# Side-chain recognition between an antibody Fv and an ABM domain

The target is an ABM domain-containing protein from Bacteroidota, and the sequence shown may be just one domain of it. The site is a helical surface on which exposed hydrophobic side chains lie among lysines and acidic residues.

Target sequence: MFVRIVKMSFHPEKIEAFLFNFNEKKEFIRKSAGCRLLELYRDKTNPSIFFTYSYWDTEQDLENYRNSDLFKGVWAKTKVLFNDKPQAWSLDKLTSLP

Starting Fv: VH: QVQLQESGPGLVKPSETLSLTCTVSGFPLTSITIHWVRQAPGKGLEWLGVIDGHKLKLYNTPFTSRLTISVDTSKNQFSLKLSSVTAADTAVYYCARKDPLDNYHWGQGTLVTVSS VL: EIVLTQSPDFQSVTPKEKVTITCRASQSVEKELHWYQQKPDQSPKLLIKHASKLVSGIPSRFSGSGSGTDFTLTINSLEAEDAATYYCQQDLYDPYTFGQGTKLEIK

Co-folded model of the target and the binder:
Amino acid sequence: MFVRIVKMSFHPEKIEAFLFNFNEKKEFIRKSAGCRLLELYRDKTNPSIFFTYSYWDTEQDLENYRNSDLFKGVWAKTKVLFNDKPQAWSLDKLTSLP
Amino acid sequence: QVQLQESGPGLVKPSETLSLTCTVSGFPLTSITIHWVRQAPGKGLEWLGVIDGHKLKLYNTPFTSRLTISVDTSKNQFSLKLSSVTAADTAVYYCARKDPLDNYHWGQGTLVTVSS
Amino acid sequence: EIVLTQSPDFQSVTPKEKVTITCRASQSVEKELHWYQQKPDQSPKLLIKHASKLVSGIPSRFSGSGSGTDFTLTINSLEAEDAATYYCQQDLYDPYTFGQGTKLEIK
Repeated sequence: MFVRIVKMSFHPEKIEAFLFNFNEKKEFIRKSAGCRLLELYRDKTNPSIFFTYSYWDTEQDLENYRNSDLFKGVWAKTKVLFNDKPQAWSLDKLTSLP
Repeated sequence: QVQLQESGPGLVKPSETLSLTCTVSGFPLTSITIHWVRQAPGKGLEWLGVIDGHKLKLYNTPFTSRLTISVDTSKNQFSLKLSSVTAADTAVYYCARKDPLDNYHWGQGTLVTVSS
Repeated sequence: EIVLTQSPDFQSVTPKEKVTITCRASQSVEKELHWYQQKPDQSPKLLIKHASKLVSGIPSRFSGSGSGTDFTLTINSLEAEDAATYYCQQDLYDPYTFGQGTKLEIK
């Protein structure tokens, strides 16, 4: 299991369209094989900056999702809203304190 | 099976407010995205706006001053109000549910005529 | 706003013929172009989603192709029940827009 973080930044006038598109698909994304958590965050200082935080069982599960029609549709509608290049990280969890 | 039923007044006088409802059955309202589309007689389809289960809304730009889309979860109803109507607002009004697989499920539509 | 221009506006066709309807977008909509069929006094019915993906339950004689600005709906062997008006629709950019429609009639 590893963590996937995606940073996105949107034009201010496109934020509602992003939230609408994400809410439409979020439950299907969460149900993708190997996905164990999906969370959406907004930066407290810059409201145009968002992060998705997700858990995946294996890198192959994430790759299967990224090649799916679900992902391709979600990404097509999301990327036209960006005001800056997105970034993504696949991370090992080194420490977890409850 | 999800069912969509539009309901409206049939006839509305110019300058008044057109009010429509879309009653949804067979699905939780919090998981539903509802689009409103209209079609003037003999004309094409025109998208008016959309509302989701989180009450986020998008409106077609020309309608932003006249159009209100809402949801009443206690009545299982989505609503559309269009103010200051003219004859140009005469149309069949549809509600349509978009599922997460991008399939659309349309109601049968309701005709609203704007006439004195 | 994205303008979708269909061609032709109207076509009278013979059963069993191949029919081609085009849709041109004023700017790229990538693959977010969908095709609807509407019969008289009926609601629109989705045929093709994402330019080329046939909707479940739609006959295989229908197909879609294209990306970017140029899209095509094809009916390979027209049947009498295919007499209808056909619309393209994009939902990449708000406001979502439809083409003006293409009416097919049977000779």

All structures and binding effects described here come from computational prediction, with nothing measured. Heavy- and light-chain residues carry the prefixes H: and L: and are numbered sequentially along each chain. Target residues have no prefix.

In the starting design, CDR-H1 and CDR-H2 gather around Phe20, while CDR-H3 meets Glu24, Lys25 and Phe28. The light chain covers Val80 and forms salt bridges with Asp69, Lys77 and Lys79. Each variant is made from, and compared with, the best design so far, called the working design.

## Lysine in place of H:Val50, valine in place of H:Leu56, alanine in place of L:Tyr96

Predicted binding is essentially unchanged. In CDR-H2, the lysine rests on Phe20 as H:Val50 did, and the new valine keeps Phe20 while exchanging Leu19 for Glu16. In CDR-L3, alanine gives up the tyrosine's marginal contacts with Phe20, Asn21 and Lys77, and L:Asp91 loses its salt bridge to Lys77. The edits are not kept.

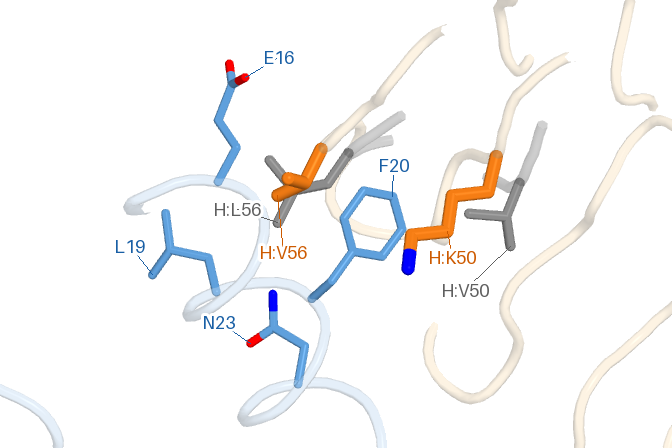
Valine at H:56 and lysine at H:50 near Glu16, Leu19, Phe20 and Asn23, with old side chains gray, new ones orange and target residues blue. Throughout, dashed lines are the polar contacts of just the one model drawn; the description keeps to bonds found in a majority of the models.

## Tyrosine in place of H:Leu58, histidine in place of L:Tyr96

This pair weakens predicted binding and is set aside. H:Leu58 of CDR-H2 lies against Glu16, Ala17 and Phe20, whereas L:Tyr96 only grazes the target. The variant cannot be placed reliably on the target, so its contacts offer no explanation.

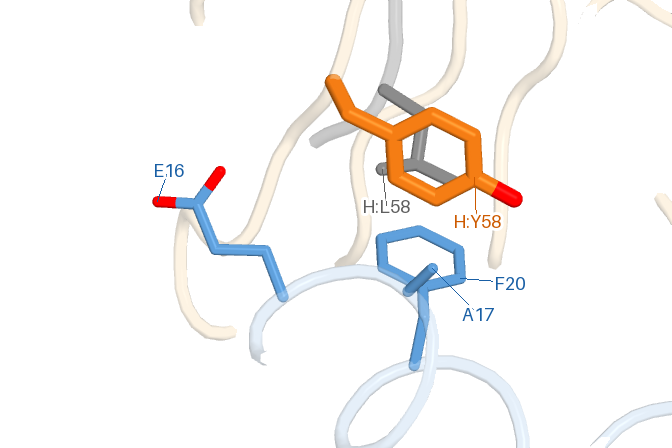
Tyrosine in place of H:Leu58, with Glu16, Ala17 and Phe20.

## Lysine in place of L:Glu30, isoleucine in place of L:Asp91

Predicted binding is greatly reduced. In the working design, L:Glu30 of CDR-L1 pairs with Lys79, and L:Asp91 of CDR-L3 holds Lys77 by a salt bridge and a backbone hydrogen bond. Removing both acids and adding a positive charge plausibly spoils the match to these lysines, although the variant's pose is uncertain. Both acids stay.

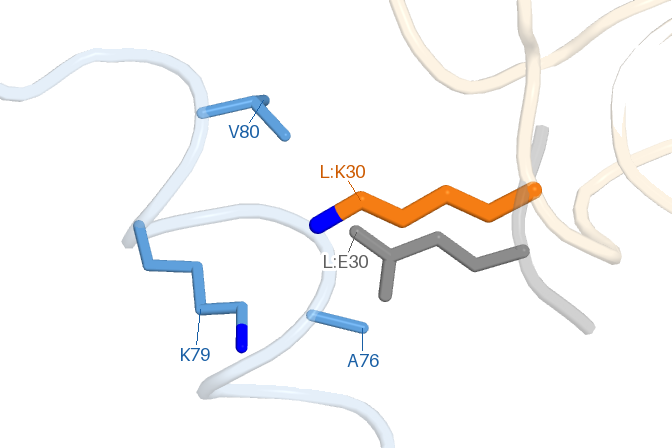
Lysine in place of L:Glu30, with Ala76, Lys79 and Val80.

## Aspartate in place of L:Glu30

Shortening this acid leaves predicted binding about the same. Aspartate keeps the charge but loses the salt bridge to Lys79, merely brushing that residue and Ala76. The bridge itself therefore appears dispensable. The starting sequence remains the working design.

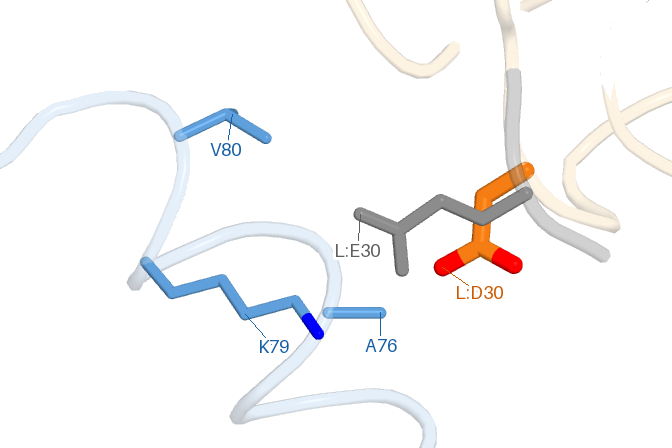
Aspartate in place of L:Glu30, with Ala76, Lys79 and Val80.

## Glycine in place of H:Lys55, arginine in place of H:Lys98

Predicted binding is improved, and this variant becomes the working design. Position H:55 in CDR-H2 has no lasting target contact before or after. In CDR-H3, arginine keeps the lysine's packing and salt bridge with Glu24, adds a hydrogen bond to Asn21, and lies against Lys77 despite their shared charge.

Nearby, H:Asp102 gains a salt bridge to Lys77, H:Leu101 moves from Phe28 to Leu70, and H:Phe27 meets Phe28, while L:Asp91 loses its backbone hydrogen bond. Arginine's broad, hydrogen-bonding guanidinium group is a plausible source of the gain, but an effect of glycine on loop shape cannot be excluded.

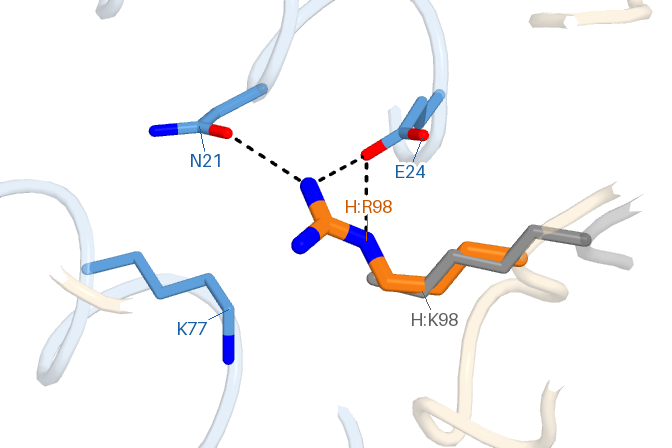
Arginine in place of H:Lys98, with Asn21, Glu24 and Lys77.

## Leucine in place of L:Tyr93

With this single CDR-L3 edit, predicted binding is stronger, and the leucine is carried forward. Both side chains sit against Val80, and the smaller aliphatic one may fit there more easily. L:Asp91 regains its backbone hydrogen bond to Lys77 and H:Leu58 meets Ala17. Meanwhile, H:Phe27 leaves Phe28 and CDR-H2 loses hydrogen bonds to Asn23 and Lys26, so the benefit may involve a wider resettling of the Fv.

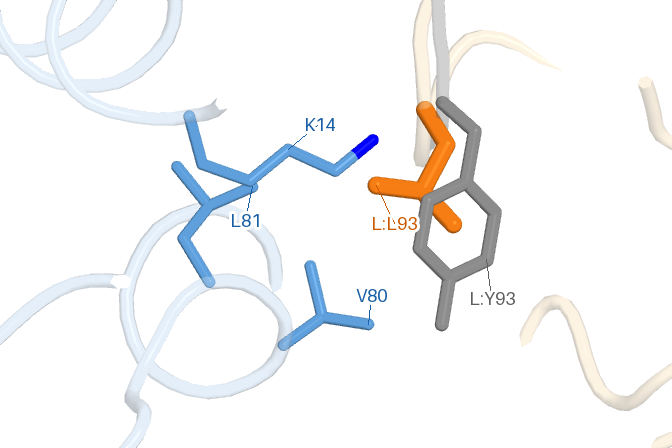
Leucine in place of L:Tyr93, with Lys14, Val80 and Leu81.

## Tyrosine in place of H:Asp99, leucine in place of H:Asp102

These CDR-H3 edits reduce predicted binding and are dropped. H:Asp102 forms a salt bridge with Lys25, which H:Asp99 just reaches, and neither replacement holds a target contact. Loss of negative charge beside Lys25 is a likely cause. Packing also shifts elsewhere, with H:Leu56 leaving Phe20 and L:Leu93 leaving Val80.

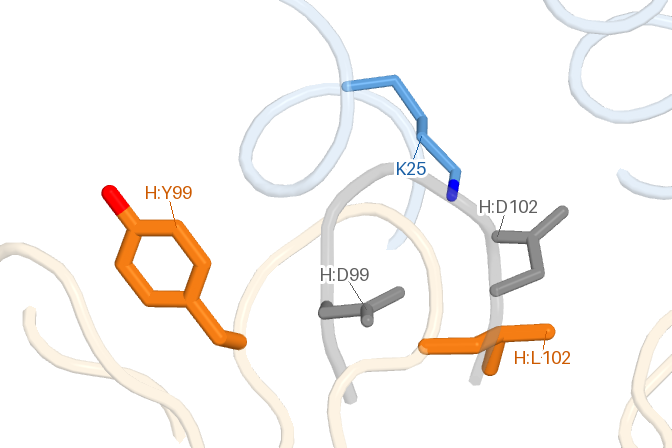
Leucine at H:102 and tyrosine at H:99, with Lys25.

## Tyrosine in place of H:Leu56, glutamate in place of H:Asp99

Predicted binding is weaker, so the working design stands. Tyrosine lies against Asn23 instead of the hydrophobic Leu19 and Phe20, and glutamate loses the aspartate's faint contact with Lys25. The ring may be too bulky for the leucine's place, though the effects of the two edits cannot be separated.

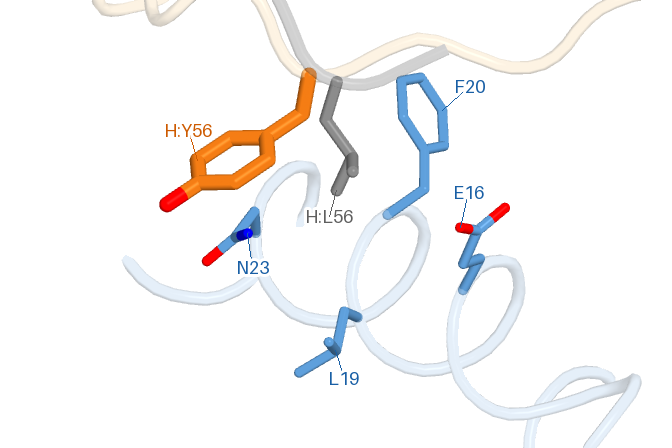
Tyrosine in place of H:Leu56, with Glu16, Leu19, Phe20 and Asn23.

## Tryptophan in place of H:Ile51

Tryptophan here reduces predicted binding and is not retained. The CDR-H2 isoleucine scarcely reaches Phe20, and its replacement makes no persistent contact. H:Asp52 and H:His54 engage Asn23, while L:Tyr96 loses the hydrogen bond it makes to Lys77 in the working design. The effect is probably indirect, perhaps because the large indole displaces the loop.

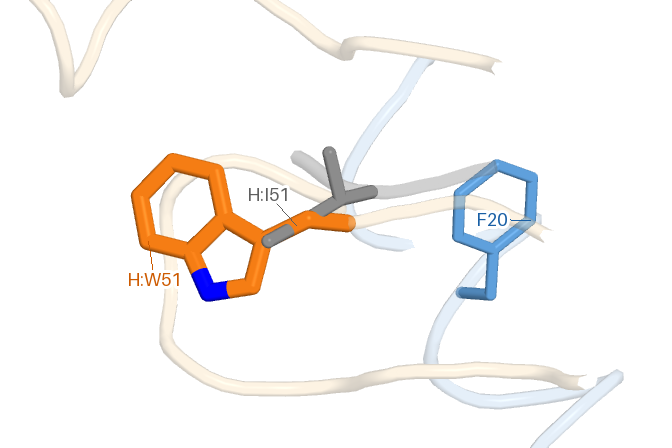
Tryptophan in place of H:Ile51, with Phe20.

## Histidine in place of L:Tyr96

Made alone, this edit leaves predicted binding much weaker, and tyrosine stays. Histidine loses the hydrogen bond to Lys77 and finds no stable partner on the target. H:Thr33 comes off Phe20 as the heavy chain picks up contacts with Asn23, Glu24 and Glu27.

The missing bond may be only part of the cause. Alanine is tolerated here in the first variant, albeit alongside other edits and in a different background, which suggests that histidine itself may fit poorly.

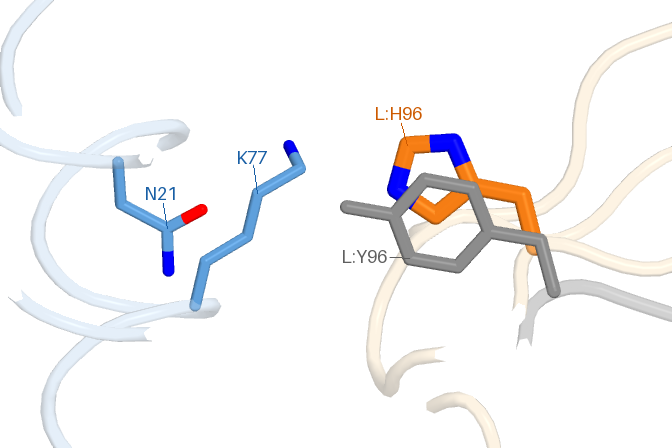
Histidine in place of L:Tyr96, with Asn21 and Lys77.

## Serine in place of H:Leu56

There is no appreciable change in predicted binding, and leucine is retained. Serine still touches Phe20 but lets go of Leu19. Taken with the valine and tyrosine variants, this suggests that the position accepts smaller side chains that stay on Phe20, and that the Leu19 contact adds little.

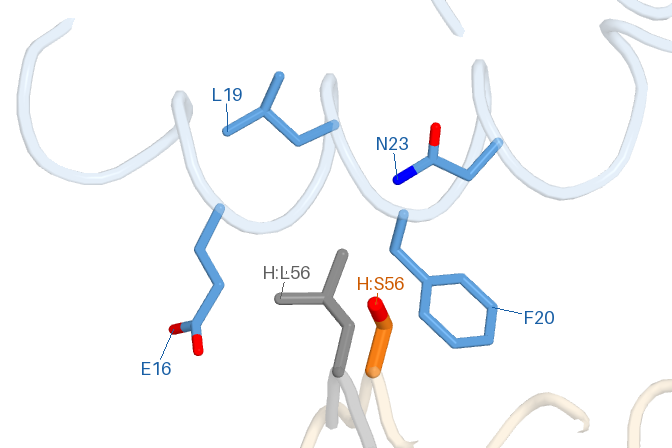
Serine in place of H:Leu56, with Glu16, Leu19, Phe20 and Asn23.

## Phenylalanine in place of L:Asp94

Predicted binding stays about level. The CDR-L3 aspartate only skims Ala17, whereas phenylalanine packs against both Ala17 and Phe20, and L:Asp91 gains a salt bridge to Lys77. The added contact brings no clear advantage, and the edit is not adopted.

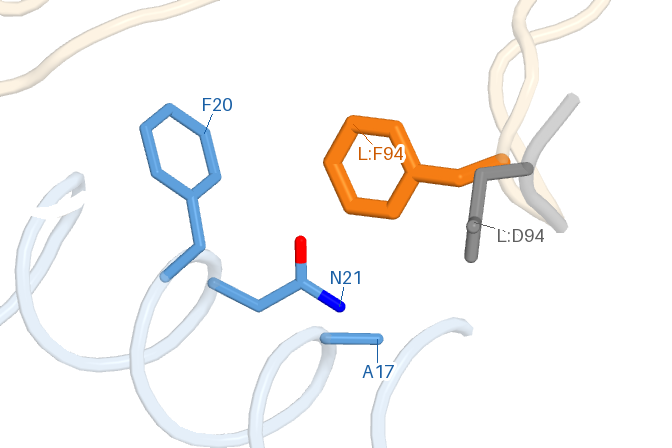
Phenylalanine in place of L:Asp94, with Ala17, Phe20 and Asn21.

## Leucine in place of L:Asp94

Leucine at the same position gives weaker predicted binding, so aspartate remains. It reaches Ala17 and Phe20 as phenylalanine does, but L:Asp91 and L:Tyr96 lose their hydrogen bonds to Lys77, and H:Leu58 leaves Ala17. These losses may outweigh new CDR-H1 contacts with Glu27 and Phe28. Hydrophobicity alone does not explain the difference between the two replacements.

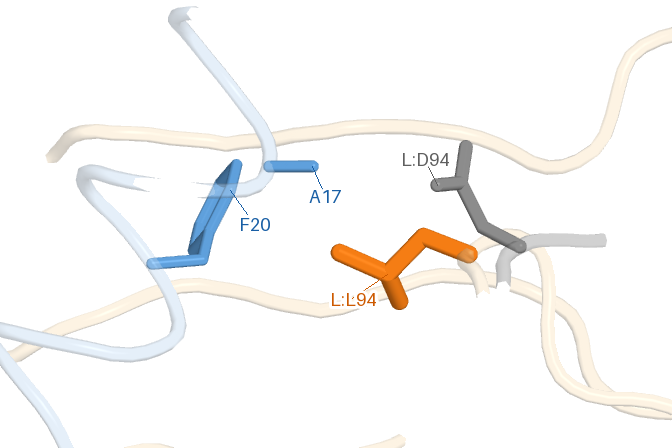
Leucine in place of L:Asp94, with Ala17 and Phe20.

## Glutamate in place of both H:Arg98 and L:Asp94

Predicted binding is sharply reduced, and neither edit is kept. At H:98, the salt bridge with Glu24 gives way to a close approach of negative charges. The glutamate at L:94 reaches beyond Ala17 to pair with Lys14, while Lys77 gains a salt bridge from L:Asp91 and loses its hydrogen bond with L:Tyr96. Repulsion at Glu24 is the likeliest explanation, although the charge reversal is not tested alone.

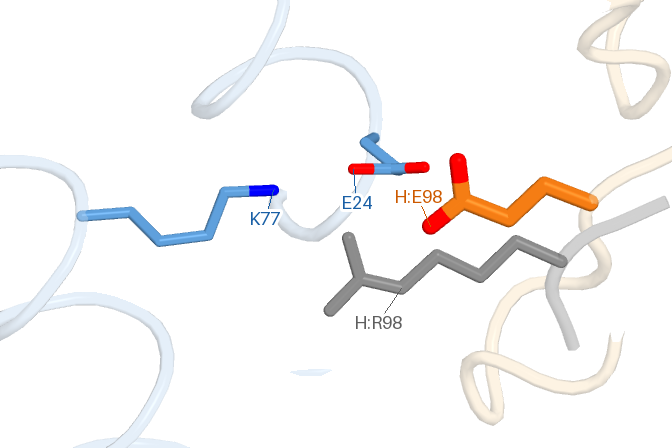
Glutamate in place of H:Arg98, with Glu24 and Lys77.

## Tryptophan in place of H:Asp52, glycine in place of L:Glu30

Together these edits weaken predicted binding, and the working design is unaltered. Tryptophan extends the CDR-H2 aspartate's contact with Phe20 to Asn23 and Lys26, while glycine abandons the Lys79 salt bridge. Since aspartate at L:30 loses that bridge without penalty, the cost may lie in the tryptophan's bulk, the removal of negative charge or the flexibility of glycine.

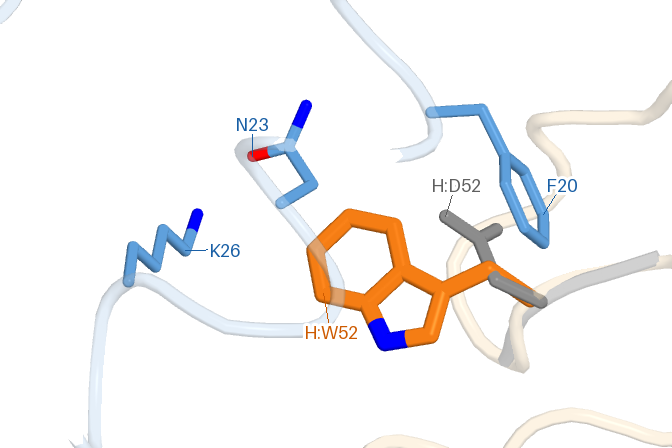
Tryptophan in place of H:Asp52, with Phe20, Asn23 and Lys26.

## Lysine in place of H:Ser31, serine in place of H:Thr33, glutamine in place of H:Pro100

Predicted binding is stronger, and all three edits enter the working design. In CDR-H1, lysine forms a salt bridge with Glu27, where H:Ser31 had no regular partner. Serine at H:33 keeps Phe20 but gives up the threonine's packing and hydrogen bond with Glu24. In CDR-H3, glutamine rests on Phe28 as proline did.

In the light chain, L:Asp94 gains a salt bridge and a backbone hydrogen bond to Lys14, L:Glu30 meets Ala76, and L:Tyr96 loses its bond to Lys77. The new charge pairs could account for the improvement, but no single edit can be credited.

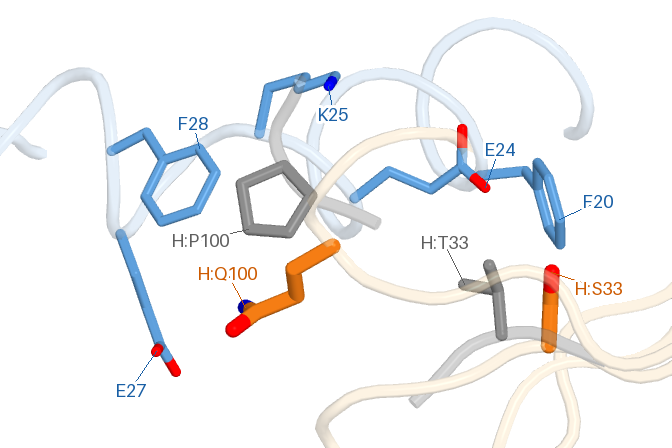
Glutamine at H:100 and serine at H:33, with Phe20, Glu24, Lys25, Glu27 and Phe28.

## The final design and what the target wants

The last variant is the best overall. It carries H:Lys31, H:Ser33, H:Gly55, H:Arg98, H:Gln100 and L:Leu93. Its predicted binding is far stronger than that of the start, and its interface is modelled with confidence.

Final Fv: VH: QVQLQESGPGLVKPSETLSLTCTVSGFPLTKISIHWVRQAPGKGLEWLGVIDGHGLKLYNTPFTSRLTISVDTSKNQFSLKLSSVTAADTAVYYCARRDQLDNYHWGQGTLVTVSS VL: EIVLTQSPDFQSVTPKEKVTITCRASQSVEKELHWYQQKPDQSPKLLIKHASKLVSGIPSRFSGSGSGTDFTLTINSLEAEDAATYYCQQDLLDPYTFGQGTKLEIK

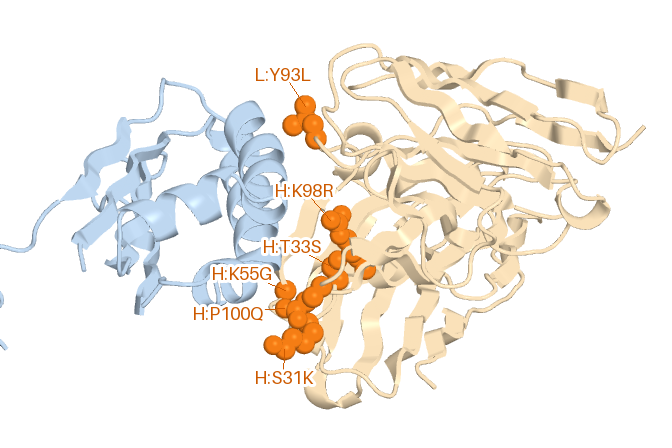
The final complex, with the target pale blue, the Fv pale orange and side chains that differ from the start as orange spheres.

The predictions favor modestly sized side chains over the target's hydrophobic patches. H:Ser33, H:Val50, H:Asp52, H:Leu56 and H:Leu58 surround Phe20, H:Gln100 covers Phe28, and leucines at L:92 and L:93 cover Val80. Of the retained edits, only leucine at L:93 is shown to improve predicted binding by itself.

Around these patches, the predictions favor complementary charge. Arginine at H:98 faces Glu24, and lysines at H:31 and L:53 face Glu27 and Asp69. Acids at H:102, L:30, L:91 and L:94 meet Lys25, Lys79, Lys77 and Lys14, respectively. There is some latitude, since H:56 accepts serine, L:30 aspartate and L:94 phenylalanine.

The predictions disfavor histidine at L:96, tryptophan at H:51 and leucine at L:94. With less certainty, because the edits come in pairs, they also argue against an acid at H:98, against stripping the acids that face Lys25, Lys77 and Lys79, and against large aromatic residues at H:52, H:56 or H:58. On this surface, fit and charge appear to matter more to predicted binding than added contact alone.